User: The target is the longin domain of vesicle-associated membrane protein 7A from Dictyostelium discoideum.

Target sequence: ILYACVSYKGVCLVEHKIANGNFIDLARRLITKIPPTSKKIYTSENHNFHYISENDLAFLCLCHEKLGVQIPSEFLSDIRQQFIRSYGQSFSQNSPTATYDPFIRVL

Starting antibody Fv, with the heavy chain (HC) and light chain (LC) each numbered sequentially: VH: QVQLVQSGAEVKKPGASVKVSCKASGYTTLFAIVNWVRQAPGQGLEWMGEIIVVLGFTYYDEKFQGRVTMTRDTSISTAYMELSRLRSDDTAVYYCARTELDPHSEREYWGQGTTVTVSS VL: DIQMTQSPSFLSASVGDRVTITCRASQSVYNWLAWYQQKPEKAPKRLIYKASNLDSGVPSRFSGSGSGTEFTLTISSLQPEDFATYYCQQLQQWPYTFGQGTKLEIK

Expert: Every structure and binding outcome here is a computed prediction, not a measurement.

User: Label the HC L101E candidate as a gain, a loss or neutral for binding.

Expert: A large predicted loss. In CDR-H3, HC L101 rests against target R29, L30 and K33, and its backbone hydrogen-bonds to R29. With glutamate, the antibody has no reliable placement on the target. Despite the positive charges nearby, this spot probably suits a nonpolar side chain that can lie along the carbon stems of arginine and lysine.

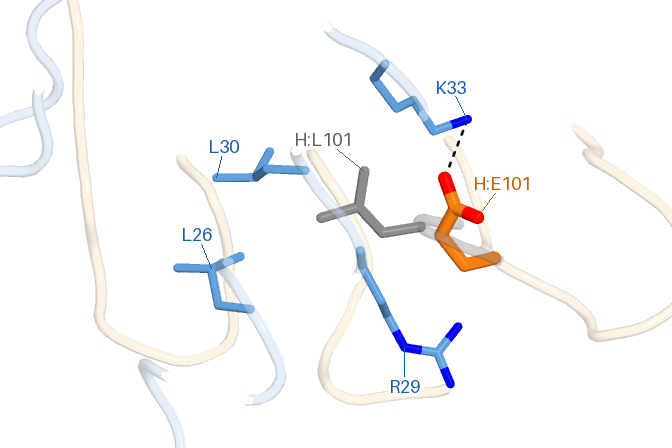
HC L101E beside target L26, R29, L30 and K33, with the old side chain gray, the new one orange and target residues blue. Here and below, any dashes link polar atoms that lie close in one sampled model; the description keeps to bonds found in a majority of the models.

User: Is the LC W94Y candidate predicted to be the better binder?

Expert: No, it is predicted to be far worse. LC W94, in CDR-L3, covers target strand residues K40, I41 and Y42. Tyrosine is also aromatic, yet it yields no dependable model of the complex, so there are no new contacts to explain the drop.

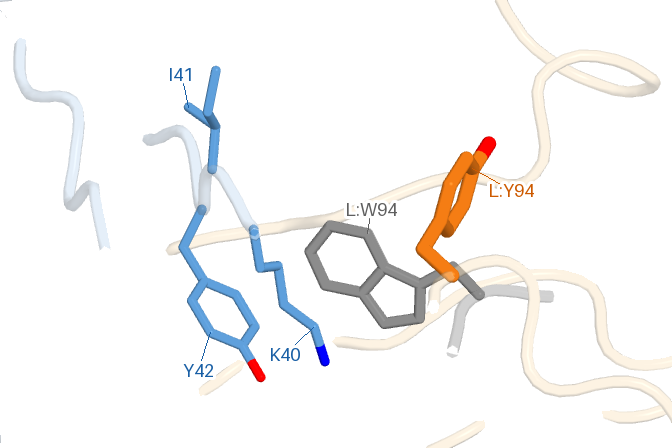
LC W94Y with target K40, I41 and Y42.

User: Could you say whether HC T58N is a favourable replacement?

Expert: No, it is unfavourable in the prediction. Either residue at this CDR-H2 position pairs backbone to backbone with target T43. Asparagine adds a hydrogen bond to T43, and LC Y30 gains one to target T37, but HC L101 loses its contact with target K33. The added bonds evidently do not guarantee a better interface, and the starting design remains the parent sequence.

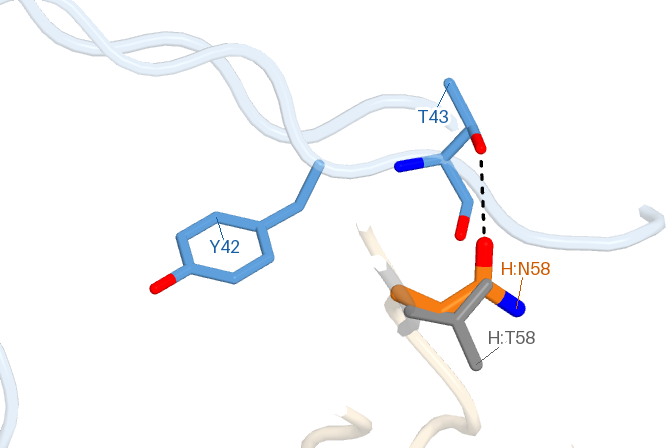
HC T58N with target Y42 and T43.

User: Is HC F31Y a gain, a loss or neutral?

Expert: A slight predicted gain. Both rings at this CDR-H1 position lie against target helix residues D25, L26 and R29. The hydroxyl may suit the charged surroundings, though no new contact accounts for the difference. HC F31Y joins the parent sequence.

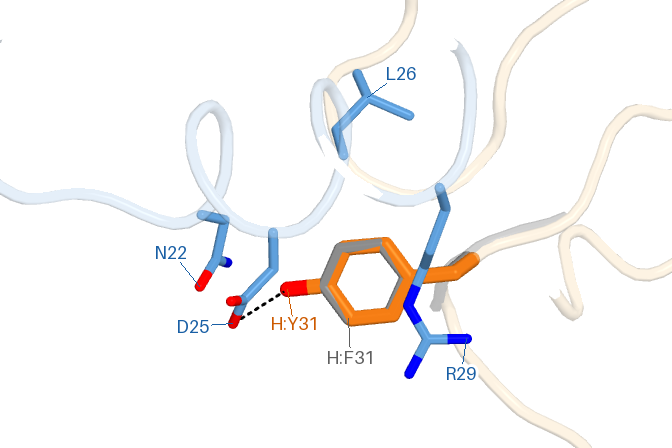
HC F31Y with target N22, D25, L26 and R29.

User: Is HC E106Y expected to bind better than that parent sequence?

Expert: No, it is expected to bind worse. HC E106, in CDR-H3, forms a salt bridge with target K33. Tyrosine instead meets target N22 and hydrogen-bonds to D25, with the antibody docked differently. The negative charge may help hold the original arrangement, and the glutamate stays.

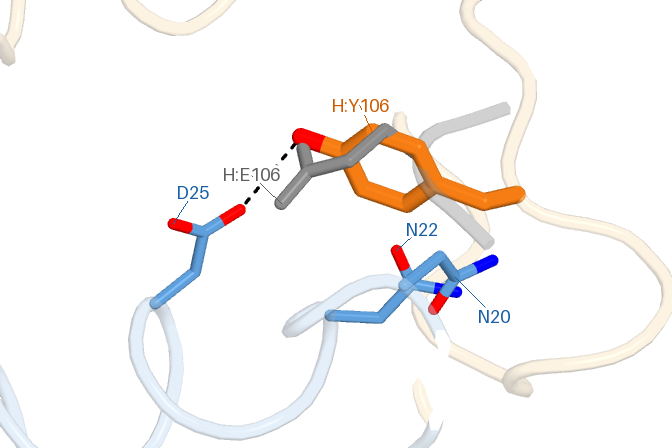
HC E106Y with target N20, N22 and D25, the old binder overlaid on the new pose.

User: Would HC E100Q be favourable for binding?

Expert: It is predicted to be neither favourable nor harmful. HC E100 only grazes target K33, and glutamine makes no lasting target contact. Elsewhere, HC T58 and LC K50 gain hydrogen bonds to the backbones of target T43 and T32, respectively, while HC P103 slips off T32. This CDR-H3 charge seems to matter little, and the replacement is not kept.

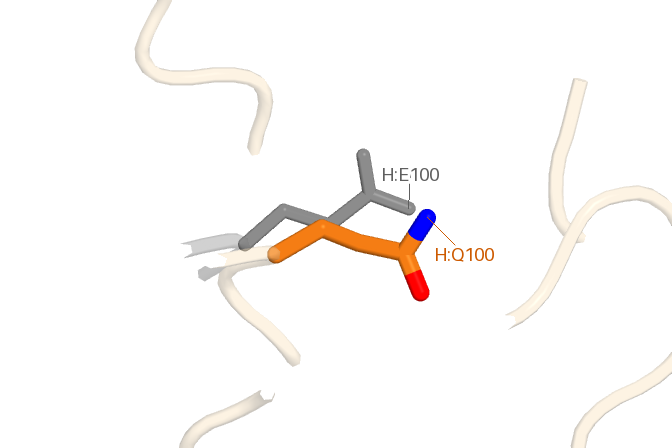
HC E100Q, with no target residue near enough to be drawn.

User: How would you label LC Q92M: gain, loss or neutral?

Expert: A predicted gain. LC Q92, in CDR-L3, touches target P35 and hydrogen-bonds to the backbone of T37. Methionine gives up that bond but keeps the proline contact, while HC T58 gains a hydrogen bond to the backbone of target T43. A flexible nonpolar side chain plausibly suits the proline ring better than an amide does. LC Q92M is carried forward with HC F31Y.

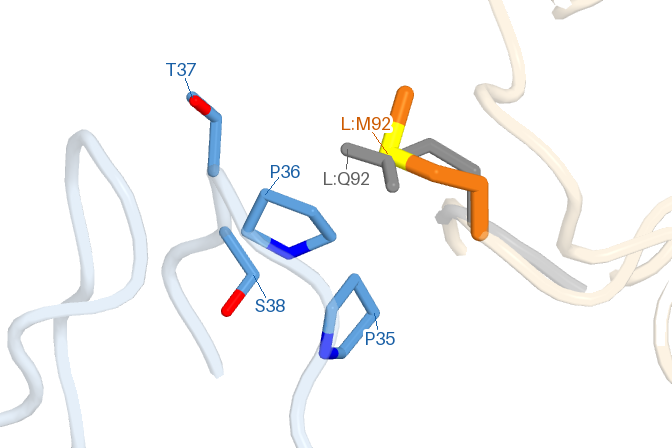
LC Q92M with target P35, P36, T37 and S38.

User: Does LC W94L give the better predicted binder?

Expert: No, a far worse one in the model. Where tryptophan spans target K40, I41 and Y42, leucine reaches only K40. HC E50 gains a salt bridge to K40, and HC Y59 settles against K40 and Y42. However, HC E50 loses its packing against Y42, HC F57 loses target L62, and HC T58 loses its added bond to the backbone of target T43. The cost may lie partly in this disturbance of CDR-H2. The parent sequence is unchanged.

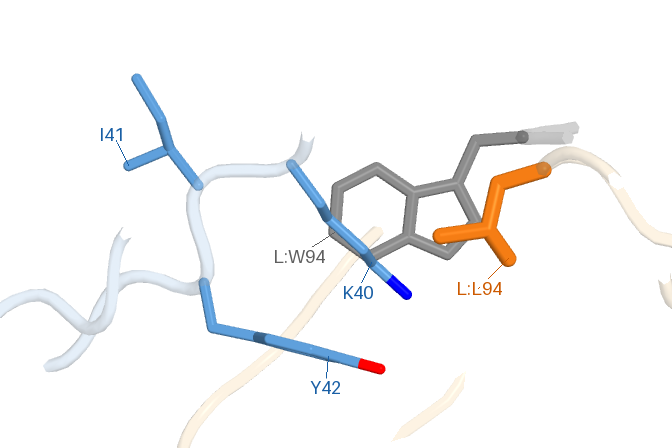
LC W94L with target K40, I41 and Y42.

User: Could you say whether HC D102Y favours binding?

Expert: No, it is predicted to be strongly unfavourable. In the parent sequence, HC D102 only brushes target R29 and K33, yet tyrosine leaves the docking uncertain. Such light contacts do not explain so large a loss. A small acidic residue might support the shape of CDR-H3 or complement the nearby positive charges, and the aspartate is retained.

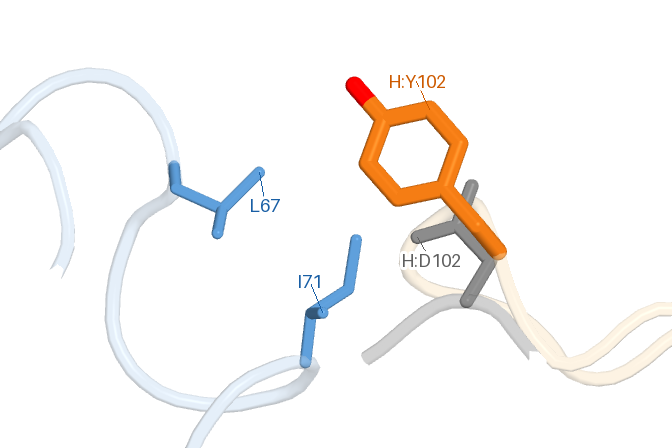
HC D102Y with target L67 and I71, the old binder overlaid on the new pose.

User: Label LC Y30S as a gain, a loss or neutral.

Expert: Neutral, by prediction. LC Y30, in CDR-L1, leans on target P36 and hydrogen-bonds to T37. Serine hardly reaches P36, but LC M92 picks up a contact with T37, which may compensate. The ring appears dispensable, although the parent sequence keeps it.

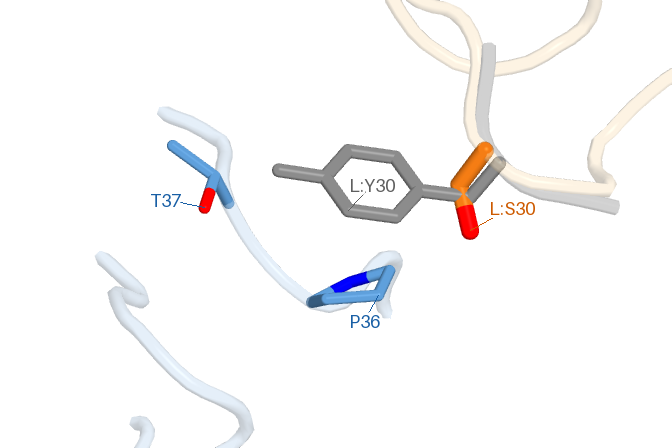
LC Y30S with target P36 and T37.

User: Is the LC W94A candidate predicted to be the better binder?

Expert: Yes, it is predicted to be better. Alanine gives up tryptophan's coverage of target K40, I41 and Y42 and just skims K40. HC E50 now forms a salt bridge with K40, HC Y59 lies against that lysine, and HC T58 adds a hydrogen bond to target T43. Packing is lost between HC L101 and target L30, and between LC Y96 and K40.

Leucine also brings the new heavy-chain contacts with K40, so those alone cannot explain the gain. Alanine may be small enough to let its neighbours close in without disturbing CDR-H2, whereas leucine and tyrosine may neither fill tryptophan's place nor clear it. LC W94A enters the parent sequence.

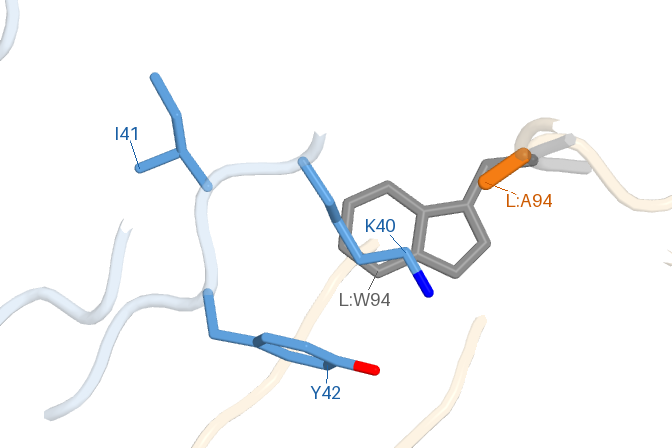
LC W94A with target K40, I41 and Y42.

User: Is HC V54L a favourable replacement?

Expert: No, it is computed to be slightly unfavourable. HC V54, in CDR-H2, touches target L26, while the longer leucine meets N22 instead. HC L101 gains contacts with target R29 and L30, but hydrogen bonds disappear between HC T58 and target T43, the HC D102 backbone and target K33, and LC Y30 and target T37. The extra length may nudge the interface out of register, and valine stays.

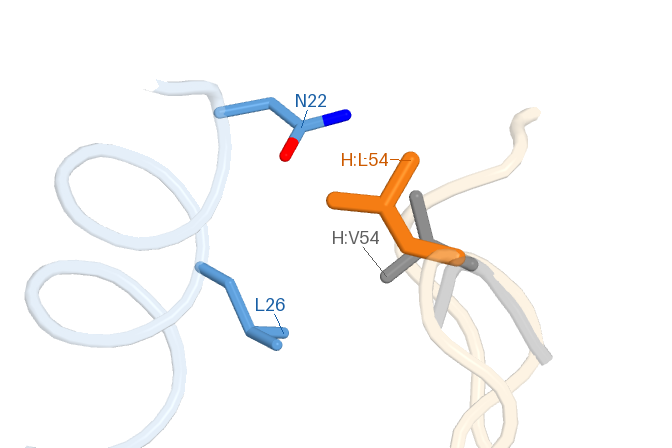
HC V54L with target N22 and L26.

User: Does HC I33W count as a gain, a loss or neutral?

Expert: Neutral in the model. HC I33, in CDR-H1, scarcely reaches target Y42, whereas tryptophan hydrogen-bonds to it and lies against target K33. HC L101 also gains contacts with target R29 and L30. In exchange, HC E50 loses its hydrogen bond to Y42, HC E106 its salt bridge to K33, and LC M92 its contact with target T37. The large ring seems to take over partners that are already engaged, and it is not adopted.

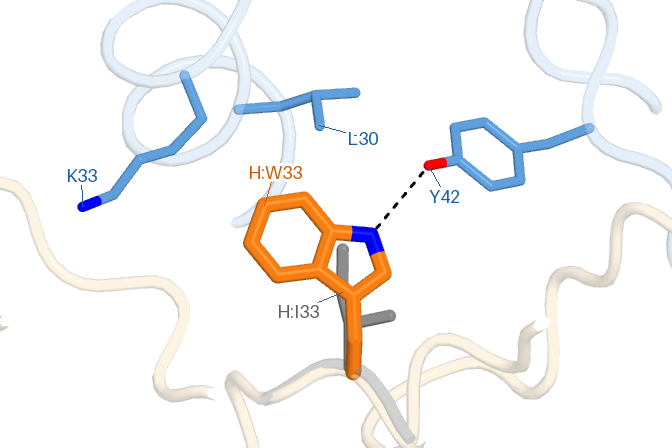
HC I33W with target L30, K33 and Y42.

User: Is HC E106D expected to bind better than the parent sequence?

Expert: No, it is predicted to be comparable. Aspartate preserves the salt bridge to target K33. The backbones of HC D102 and S105 lose their hydrogen bonds to K33 and HC P103 leaves target T32, while HC L101 gains target R29 and L30. Taken with the tyrosine result, this suggests that charge matters more here than exact length. The parent sequence keeps glutamate.

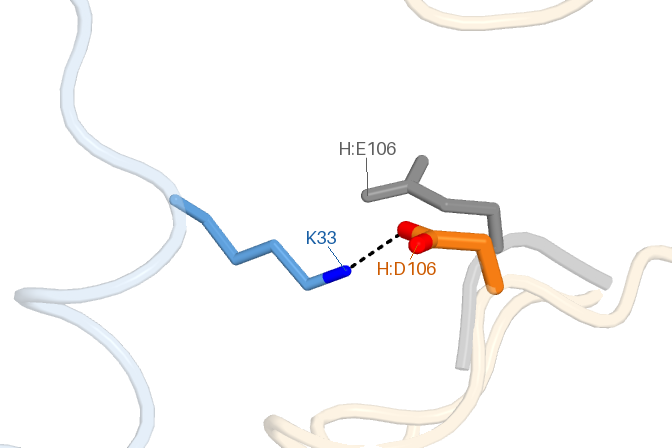
HC E106D with target K33.

User: Which candidate is best overall?

Expert: The one combining HC F31Y, LC Q92M and LC W94A. It is predicted to bind far better than the starting design, and its interface is modelled with confidence.

Its sequence: VH: QVQLVQSGAEVKKPGASVKVSCKASGYTTLYAIVNWVRQAPGQGLEWMGEIIVVLGFTYYDEKFQGRVTMTRDTSISTAYMELSRLRSDDTAVYYCARTELDPHSEREYWGQGTTVTVSS VL: DIQMTQSPSFLSASVGDRVTITCRASQSVYNWLAWYQQKPEKAPKRLIYKASNLDSGVPSRFSGSGSGTEFTLTISSLQPEDFATYYCQQLMQAPYTFGQGTKLEIK

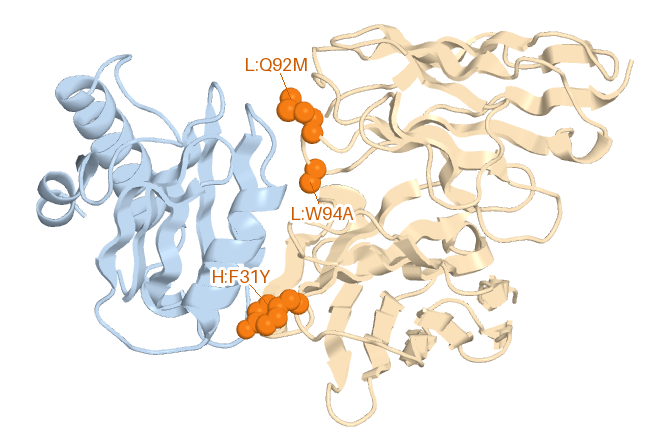
The whole final complex, with the target pale blue, the binder pale orange and the side chains that differ from the start as orange spheres.

User: What does this target want from a binder?

Expert: The predictions favour aromatic and nonpolar side chains around target L26 and Y42. HC F57 reaches broadly across this patch beside HC I52, while HC Y31, V54 and L55 line the helix. The loop around target P35 takes similar chemistry from LC W32 and M92. The case for HC I52, L55 and F57 and for LC W32 rests on modelled contacts alone.

Polar partners complete the interface. Target K33 is met by an acidic side chain at HC 106 and by the CDR-H3 backbone. HC E50 engages target K40 and Y42, supported by HC Y59 and LC Y96. HC T58 pairs with target T43, and LC Q93 hydrogen-bonds to target S38 and the K39 backbone. At LC 94, alanine is favoured over tryptophan, apparently because it leaves room for its neighbours.

The predictions argue most strongly against glutamate in place of HC L101, tyrosine at HC 102, and tyrosine or leucine at LC 94. They also disfavour tyrosine at HC 106, asparagine at HC 58 and, mildly, leucine at HC 54. Extra bulk or an extra hydrogen bond has to be weighed against what the rest of the interface gives up.